Researcher: The target is a DUF1364 family protein: MAIYRSKKWLAAVGQIERCVLCGAWGTQVAHRNEGKGMGLKTDDCATAALCVCCHESIDNGNKLNREERRHLMDRAIVLTVIEVARRGLVVPA

The starting binder is a nanobody: QVQLQESGGGLVQAGGSLRLSCTTSGFTLDILILSWFRQAPGEEREFVGEIHTLSGVTRYADSVKGRFTISRDNAKNTFYLQMNSLKTEDTAVYYCARLRTTIAGGRLIYTFDPWGQGTQVTVSS

Structure prediction before any mutation:
Amino acid sequence: MAIYRSKKWLAAVGQIERCVLCGAWGTQVAHRNEGKGMGLKTDDCATAALCVCCHESIDNGNKLNREERRHLMDRAIVLTVIEVARRGLVVPA
Amino acid sequence: QVQLQESGGGLVQAGGSLRLSCTTSGFTLDILILSWFRQAPGEEREFVGEIHTLSGVTRYADSVKGRFTISRDNAKNTFYLQMNSLKTEDTAVYYCARLRTTIAGGRLIYTFDPWGQGTQVTVSS
């Protein structure tokens, strides 16, 4: 089974200027890490627009347990997908 | 629900110090930005400063930089506003508030909700 890769999807997420979790200006495209193998990113649709602070805390979370990181990331992905769709940045085929 | 309650306000002489507390309850993972505001009589609420709860990064209004510091306790249920070198113009009711991200009308909306009840700080000359 092939991993979903889409430069268009990542570019769309990259257009979201404010962190979907905290509202801070300036975002990165963050991949969901839960359940993937070493050295591989998850599907490009499993991404979120996060500020550096949220992104690093979720990925490197000495301050958060696994369940907390999953909760925050999955919420961020849902909010990102809604924003991408509502802004018309990606359309279904 | 997240609930916020301020305490520690009072009367203090100019040049003095005071520490305010904002006690939180409820689902605290939902507190990602905690902000302090103040309101003097007849004025609009003014941003004082904020802390990003995951990173610990803070920022402040220019009028209070170098004098005020925001921190959080080890149990993660209380935030502090340490106010040093107080001036008479710092007299106000001080509020803590959480920045909330919601979707309204198909757009991301960033609002402060909830607010605490406020605590009065009076700086006498």

Where do they meet?

Modeller: Numbering runs sequentially along each chain, without an antibody scheme. CDR1 touches target Leu21, Cys22 and the helix around Leu72, while CDR2 lies around target Cys53 and Cys54. CDR3 spans the target's Arg18 to Gly23 loop and the helical surface near Leu79. The structures and effects are all computed predictions, and real binding may differ.

Researcher: Is S55F+T101Y+Y110L likely to gain or lose affinity?

Modeller: Likely to lose a great deal. In the parent, the best design so far, Ser55 touches target Cys53, while binder Thr101 and Tyr110 hydrogen-bond to the target loop's backbone. The variant cannot be placed reliably, and no single swap can be blamed.

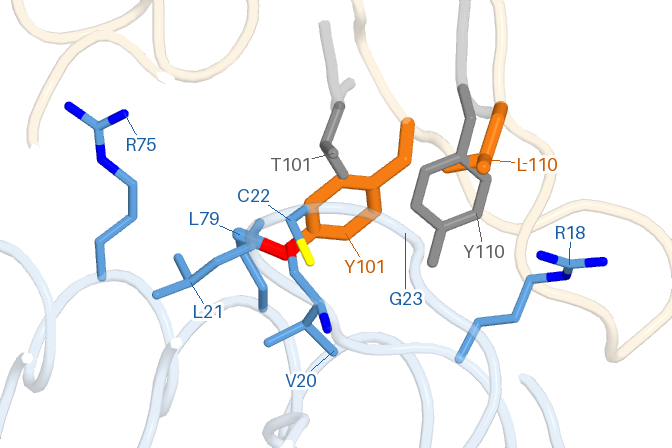
T101Y+Y110L, with old side chains gray, new ones orange, and target residues including Arg18 and Leu21 blue. Each close-up shows one of several predicted models, with close polar atoms joined by dashes; the text counts only contacts that most of the models share.

Researcher: Does S55E+T101L bind more tightly or more loosely than the parent?

Modeller: Far more loosely, by prediction, with no dependable pose. Leucine lacks the hydroxyl that binder Thr101 can offer the backbone of target Leu21, and glutamate brings a charge beside target Cys53. Either swap could be responsible.

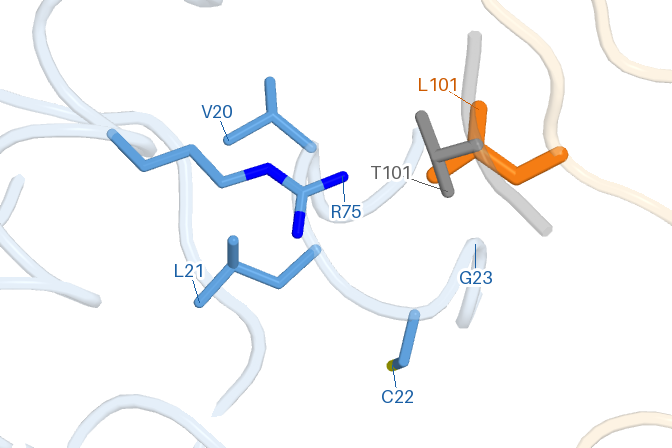
T101L beside target Val20, Leu21 and Cys22.

Researcher: Tighter or looser after S55A+Y110F?

Modeller: Predicted tighter, so both swaps carry forward. Binder Ala55 still touches target Cys53, and binder Phe110 keeps its ring against target Arg18 and Gly23. The hydrogen bond to the backbone of target Cys19 disappears and seems dispensable, though neither swap can take sole credit.

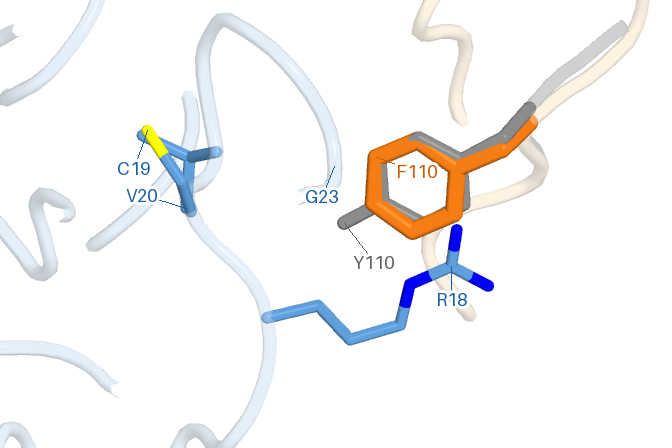
Y110F with target Arg18, Cys19 and Gly23.

Researcher: Should I33M gain or lose affinity?

Modeller: Likely to gain, and it becomes the parent. Like isoleucine, methionine rests against target Cys22. Elsewhere, binder Leu32, Val57 and Thr101 gain contacts with target Cys22, Cys53 and Val20 respectively, while some with target Lys63, His71 and Leu72 drop away. The flexible side chain may let the binder settle toward the cysteines.

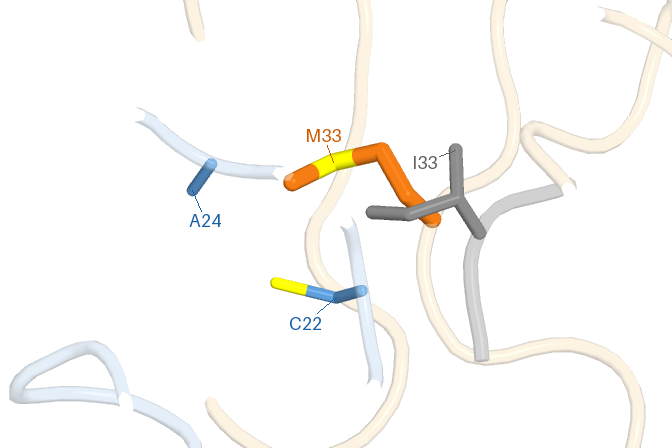
I33M beside target Cys22 and Ala24.

Researcher: Would H52G+R107K hold the target more tightly or more loosely?

Modeller: Much more loosely in the prediction, with no reliable placement. Binder His52 lies against target Cys22, Cys53 and Cys54, and glycine removes that side chain entirely. Binder Arg107 forms a salt bridge with target Glu83. Lysine keeps the charge, so I suspect the glycine more, but this step cannot separate them.

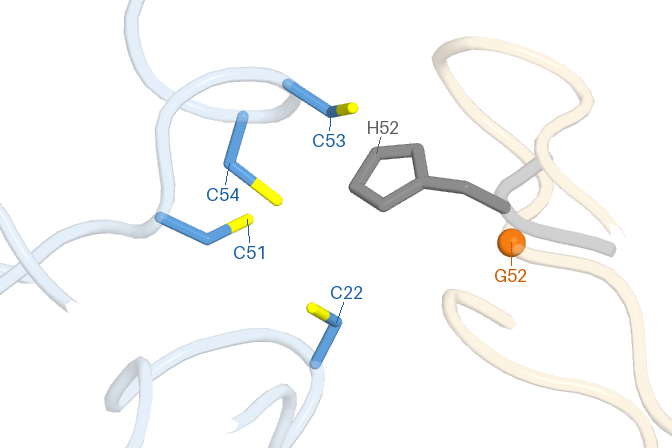
H52G with target Cys22, Cys51, Cys53 and Cys54.

Researcher: Tighter or looser with T101V+T102S+L108V?

Modeller: Tighter, as modelled, and all three are kept. Binder Val101 gives up threonine's hydrogen bonds to the target loop, but nestles against target Val20, Leu21 and Cys22, and its backbone bonds to target Arg75. A nonpolar group of threonine's size plausibly suits that patch. Binder Val108 keeps contact with target Glu83 but loses Val20, and binder position 102 has no steady contact before or after. The credit belongs to the set.

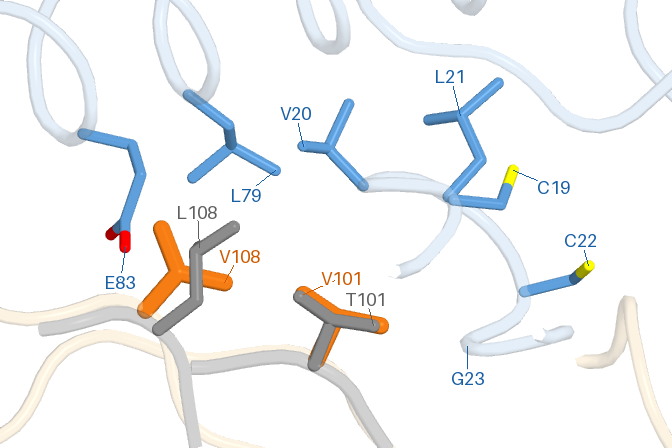
T101V+L108V with target Val20, Leu21, Cys22 and Glu83.

Researcher: Is affinity likely to rise or fall with L54F+V108K?

Modeller: Likely to fall sharply. Binder Leu54 fits against target Ser57 and Leu64, where a ring may be too bulky. Lysine at binder position 108 might seem a partner for target Glu83, but no trustworthy pose emerges to support that pairing or show which swap hurts.

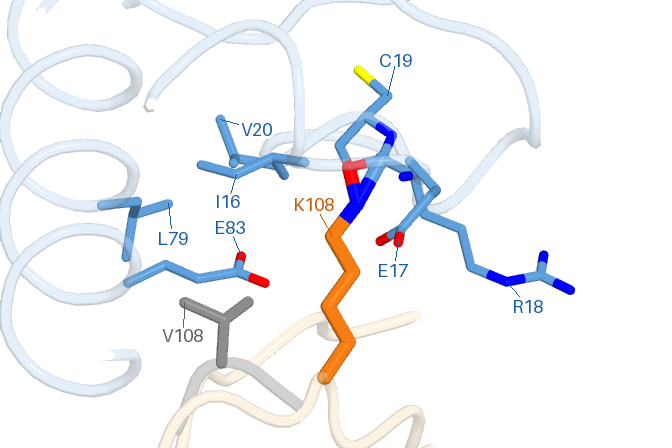
V108K with target Arg18, Val20, Leu79 and Glu83.

Researcher: Does V101L alone bind more tightly or more loosely?

Modeller: Far more loosely, the model suggests, and the pose becomes uncertain. Leucine is nonpolar too, but reaches farther than valine and branches differently. I infer that space against target Val20, Leu21 and Cys22 is limited, which also fits the earlier losses involving leucine and tyrosine here.

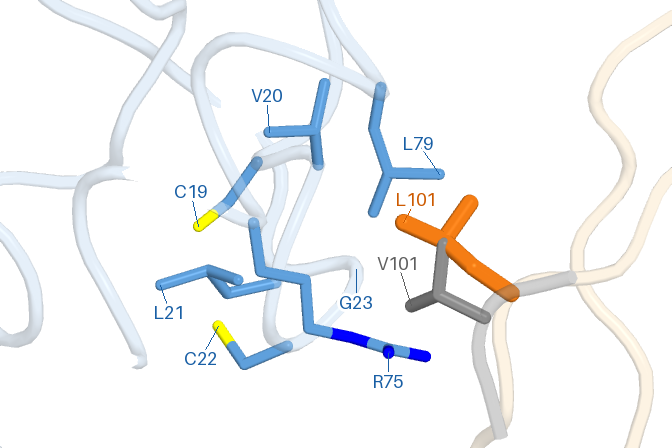
V101L among target Val20, Leu21, Cys22 and Arg75.

Researcher: Tighter or looser after I103E?

Modeller: Neither, really: predicted binding is about the same, and the parent stays. Binder Ile103 touches target Leu79 and Ile82, whereas glutamate keeps only Ile82. Its carbon chain may supply enough packing while the charge stays in water.

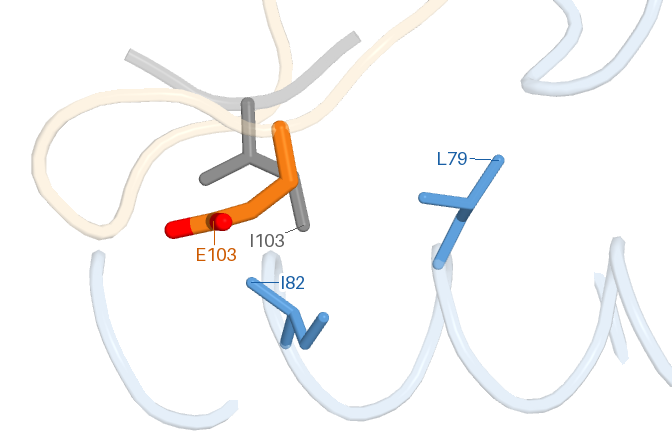
I103E beside target Leu79 and Ile82.

Researcher: Is F110I likely to gain or lose affinity?

Modeller: Likely to lose heavily, with no convincing pose. Tyrosine and phenylalanine both lie against target Arg18 and Gly23. Branched isoleucine probably cannot reproduce their flat surface, so hydrophobicity alone seems insufficient.

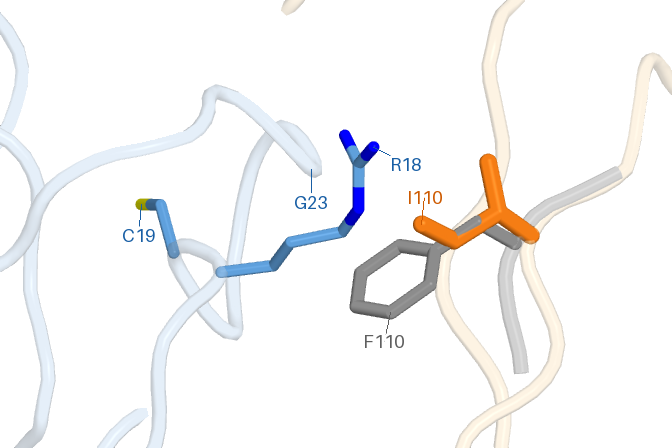
F110I with target Arg18, Cys19 and Gly23.

Researcher: Will I109V bind more tightly or more loosely than the parent?

Modeller: More tightly, by prediction, and it is carried forward. Neither side chain makes steady contact with the target, so the contacts do not explain the gain.

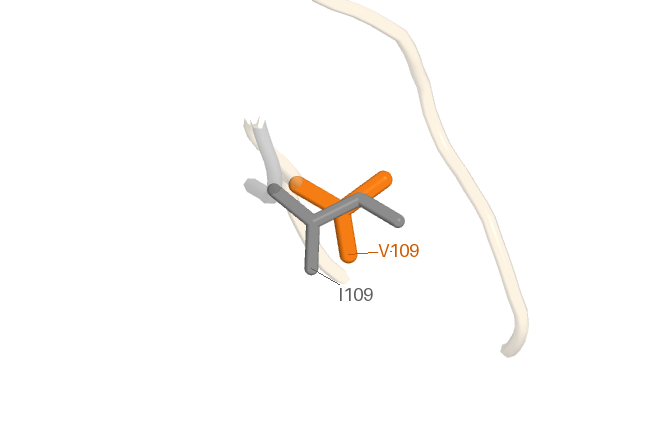
I109V, with no target residue near enough to draw.

Researcher: Tighter or looser with L99Q?

Modeller: Much looser, as computed. Binder Leu99 touches target Gly23. Glutamine keeps that contact, hydrogen-bonds to the same residue's backbone and reaches target Cys22. The added contacts do not account for a loss. Partly burying a polar amide may cost more than the bond repays, and binder Arg107 also comes near the like charge of target Arg87.

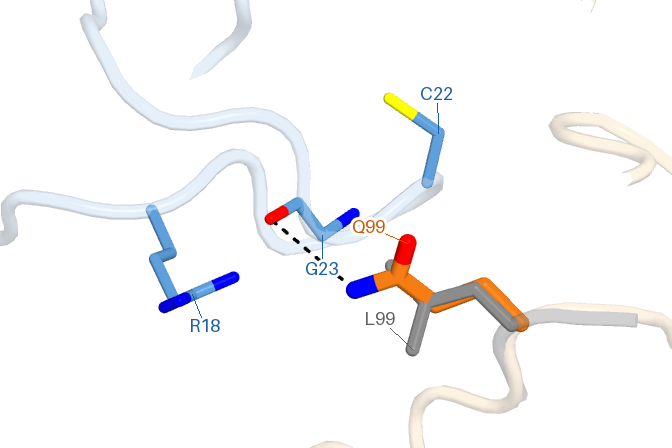
L99Q beside target Arg18, Cys22 and Gly23.

Researcher: Would H52Y gain or lose affinity?

Modeller: Likely to lose a lot. Tyrosine keeps target Cys22 and adds Ala24, but gives up histidine's contacts with Cys53 and Cys54. Binder Leu54 picks up target Cys54, while binder Val101 loses target Cys22. The larger ring apparently fits poorly among the cysteines.

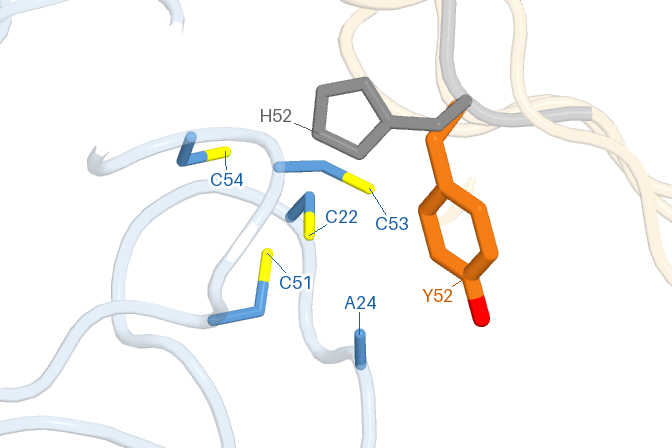
H52Y with target Cys22, Ala24, Cys53 and Cys54.

Researcher: Does L54Y+L99T bind more tightly or more loosely?

Modeller: It is expected to bind far more loosely, and has no reliable pose. The parent's Leu54 meets target Ser57 and Leu64, and its Leu99 meets target Gly23. This step echoes the earlier losses with a ring at 54 or a polar group at 99, without isolating either.

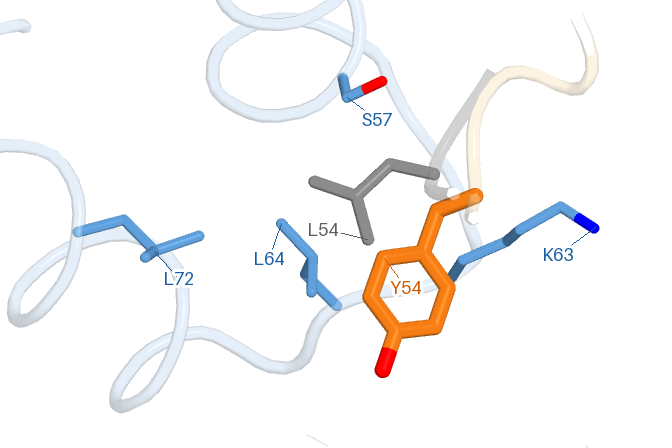
L54Y laid onto the parent's pose, near target Ser57, Lys63 and Leu64.

Researcher: Tighter or looser after V57L+V108I+F110I?

Modeller: Predicted much looser, with the placement unresolved. Binder Val57 touches target Cys53, and binder Val108 now sits against target Leu79, Ile82 and Glu83. Removing the ring beside target Arg18 is very costly by itself, so this says little about enlarging the valines.

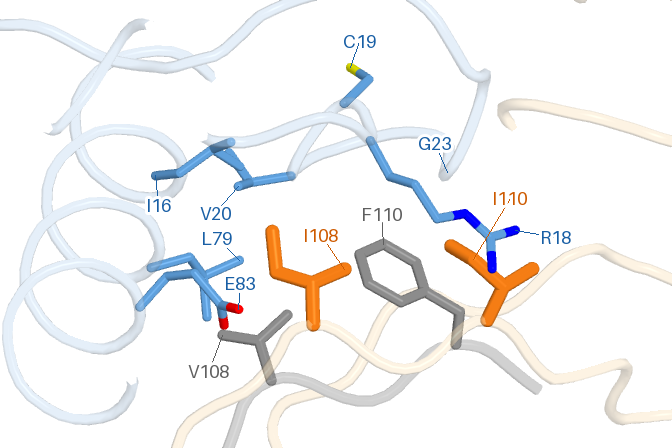
V108I+F110I laid onto the parent's pose, near target Arg18, Gly23, Leu79 and Glu83.

Researcher: Is H52Y+V57W+G106T likely to gain or lose affinity?

Modeller: Likely to lose greatly, again without a dependable pose. H52Y alone already disturbs packing on the target's cysteines. Tryptophan could crowd target Cys53, and threonine could bend the backbone through which binder Gly106 bonds to target Arg86, but their separate effects are unknown.

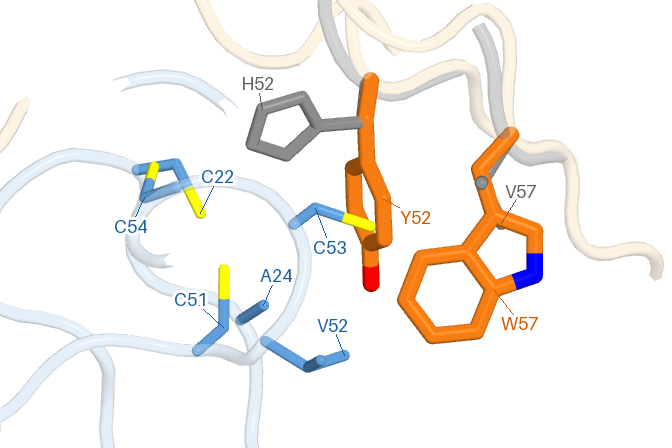
H52Y+V57W laid onto the parent's pose, near target Cys22, Cys53 and Cys54.

Researcher: Which design comes out best overall?

Modeller: The one carrying I33M+S55A+T101V+T102S+L108V+I109V+Y110F, predicted to bind far better than the start and with a confidently modelled interface: QVQLQESGGGLVQAGGSLRLSCTTSGFTLDILMLSWFRQAPGEEREFVGEIHTLAGVTRYADSVKGRFTISRDNAKNTFYLQMNSLKTEDTAVYYCARLRVSIAGGRVVFTFDPWGQGTQVTVSS

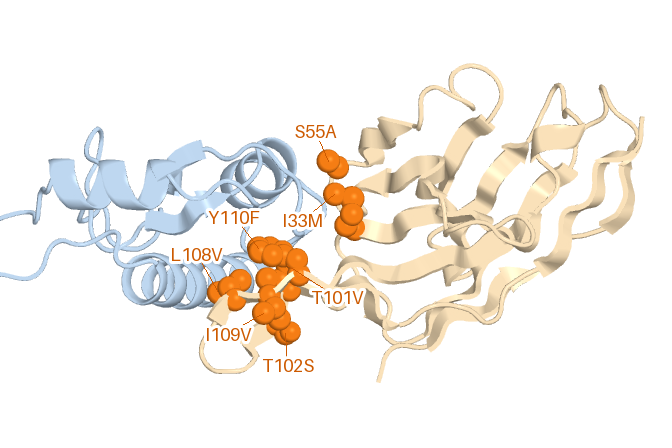
The final complex, with the target pale blue, the binder pale orange and side chains that differ from the start as orange spheres.

Researcher: What does this target want from a binder?

Modeller: The predictions favor closely fitted, mostly nonpolar packing on the target's Arg18 to Gly23 loop and neighboring cysteines. On the binder, single swaps support flexible Met33, the compact ring of His52, nonpolar Leu99, a small residue such as valine at 101, and an aromatic ring at 110. Val109 helps for unclear reasons. Binder Leu54, Ala55 and Val57 around the target's Cys53 helix, and binder Gly106 and Val108 along its Glu83 helix, extend the interface, though evidence for them comes only from combined swaps. Binder position 103 tolerates glutamate.

The predictions argue against tyrosine at 52, glutamine at 99, extra bulk at 101 and losing the ring at 110, and less certainly against glycine at 52 or rings at 54. At this site, they favor matching the shape over adding hydrogen bonds.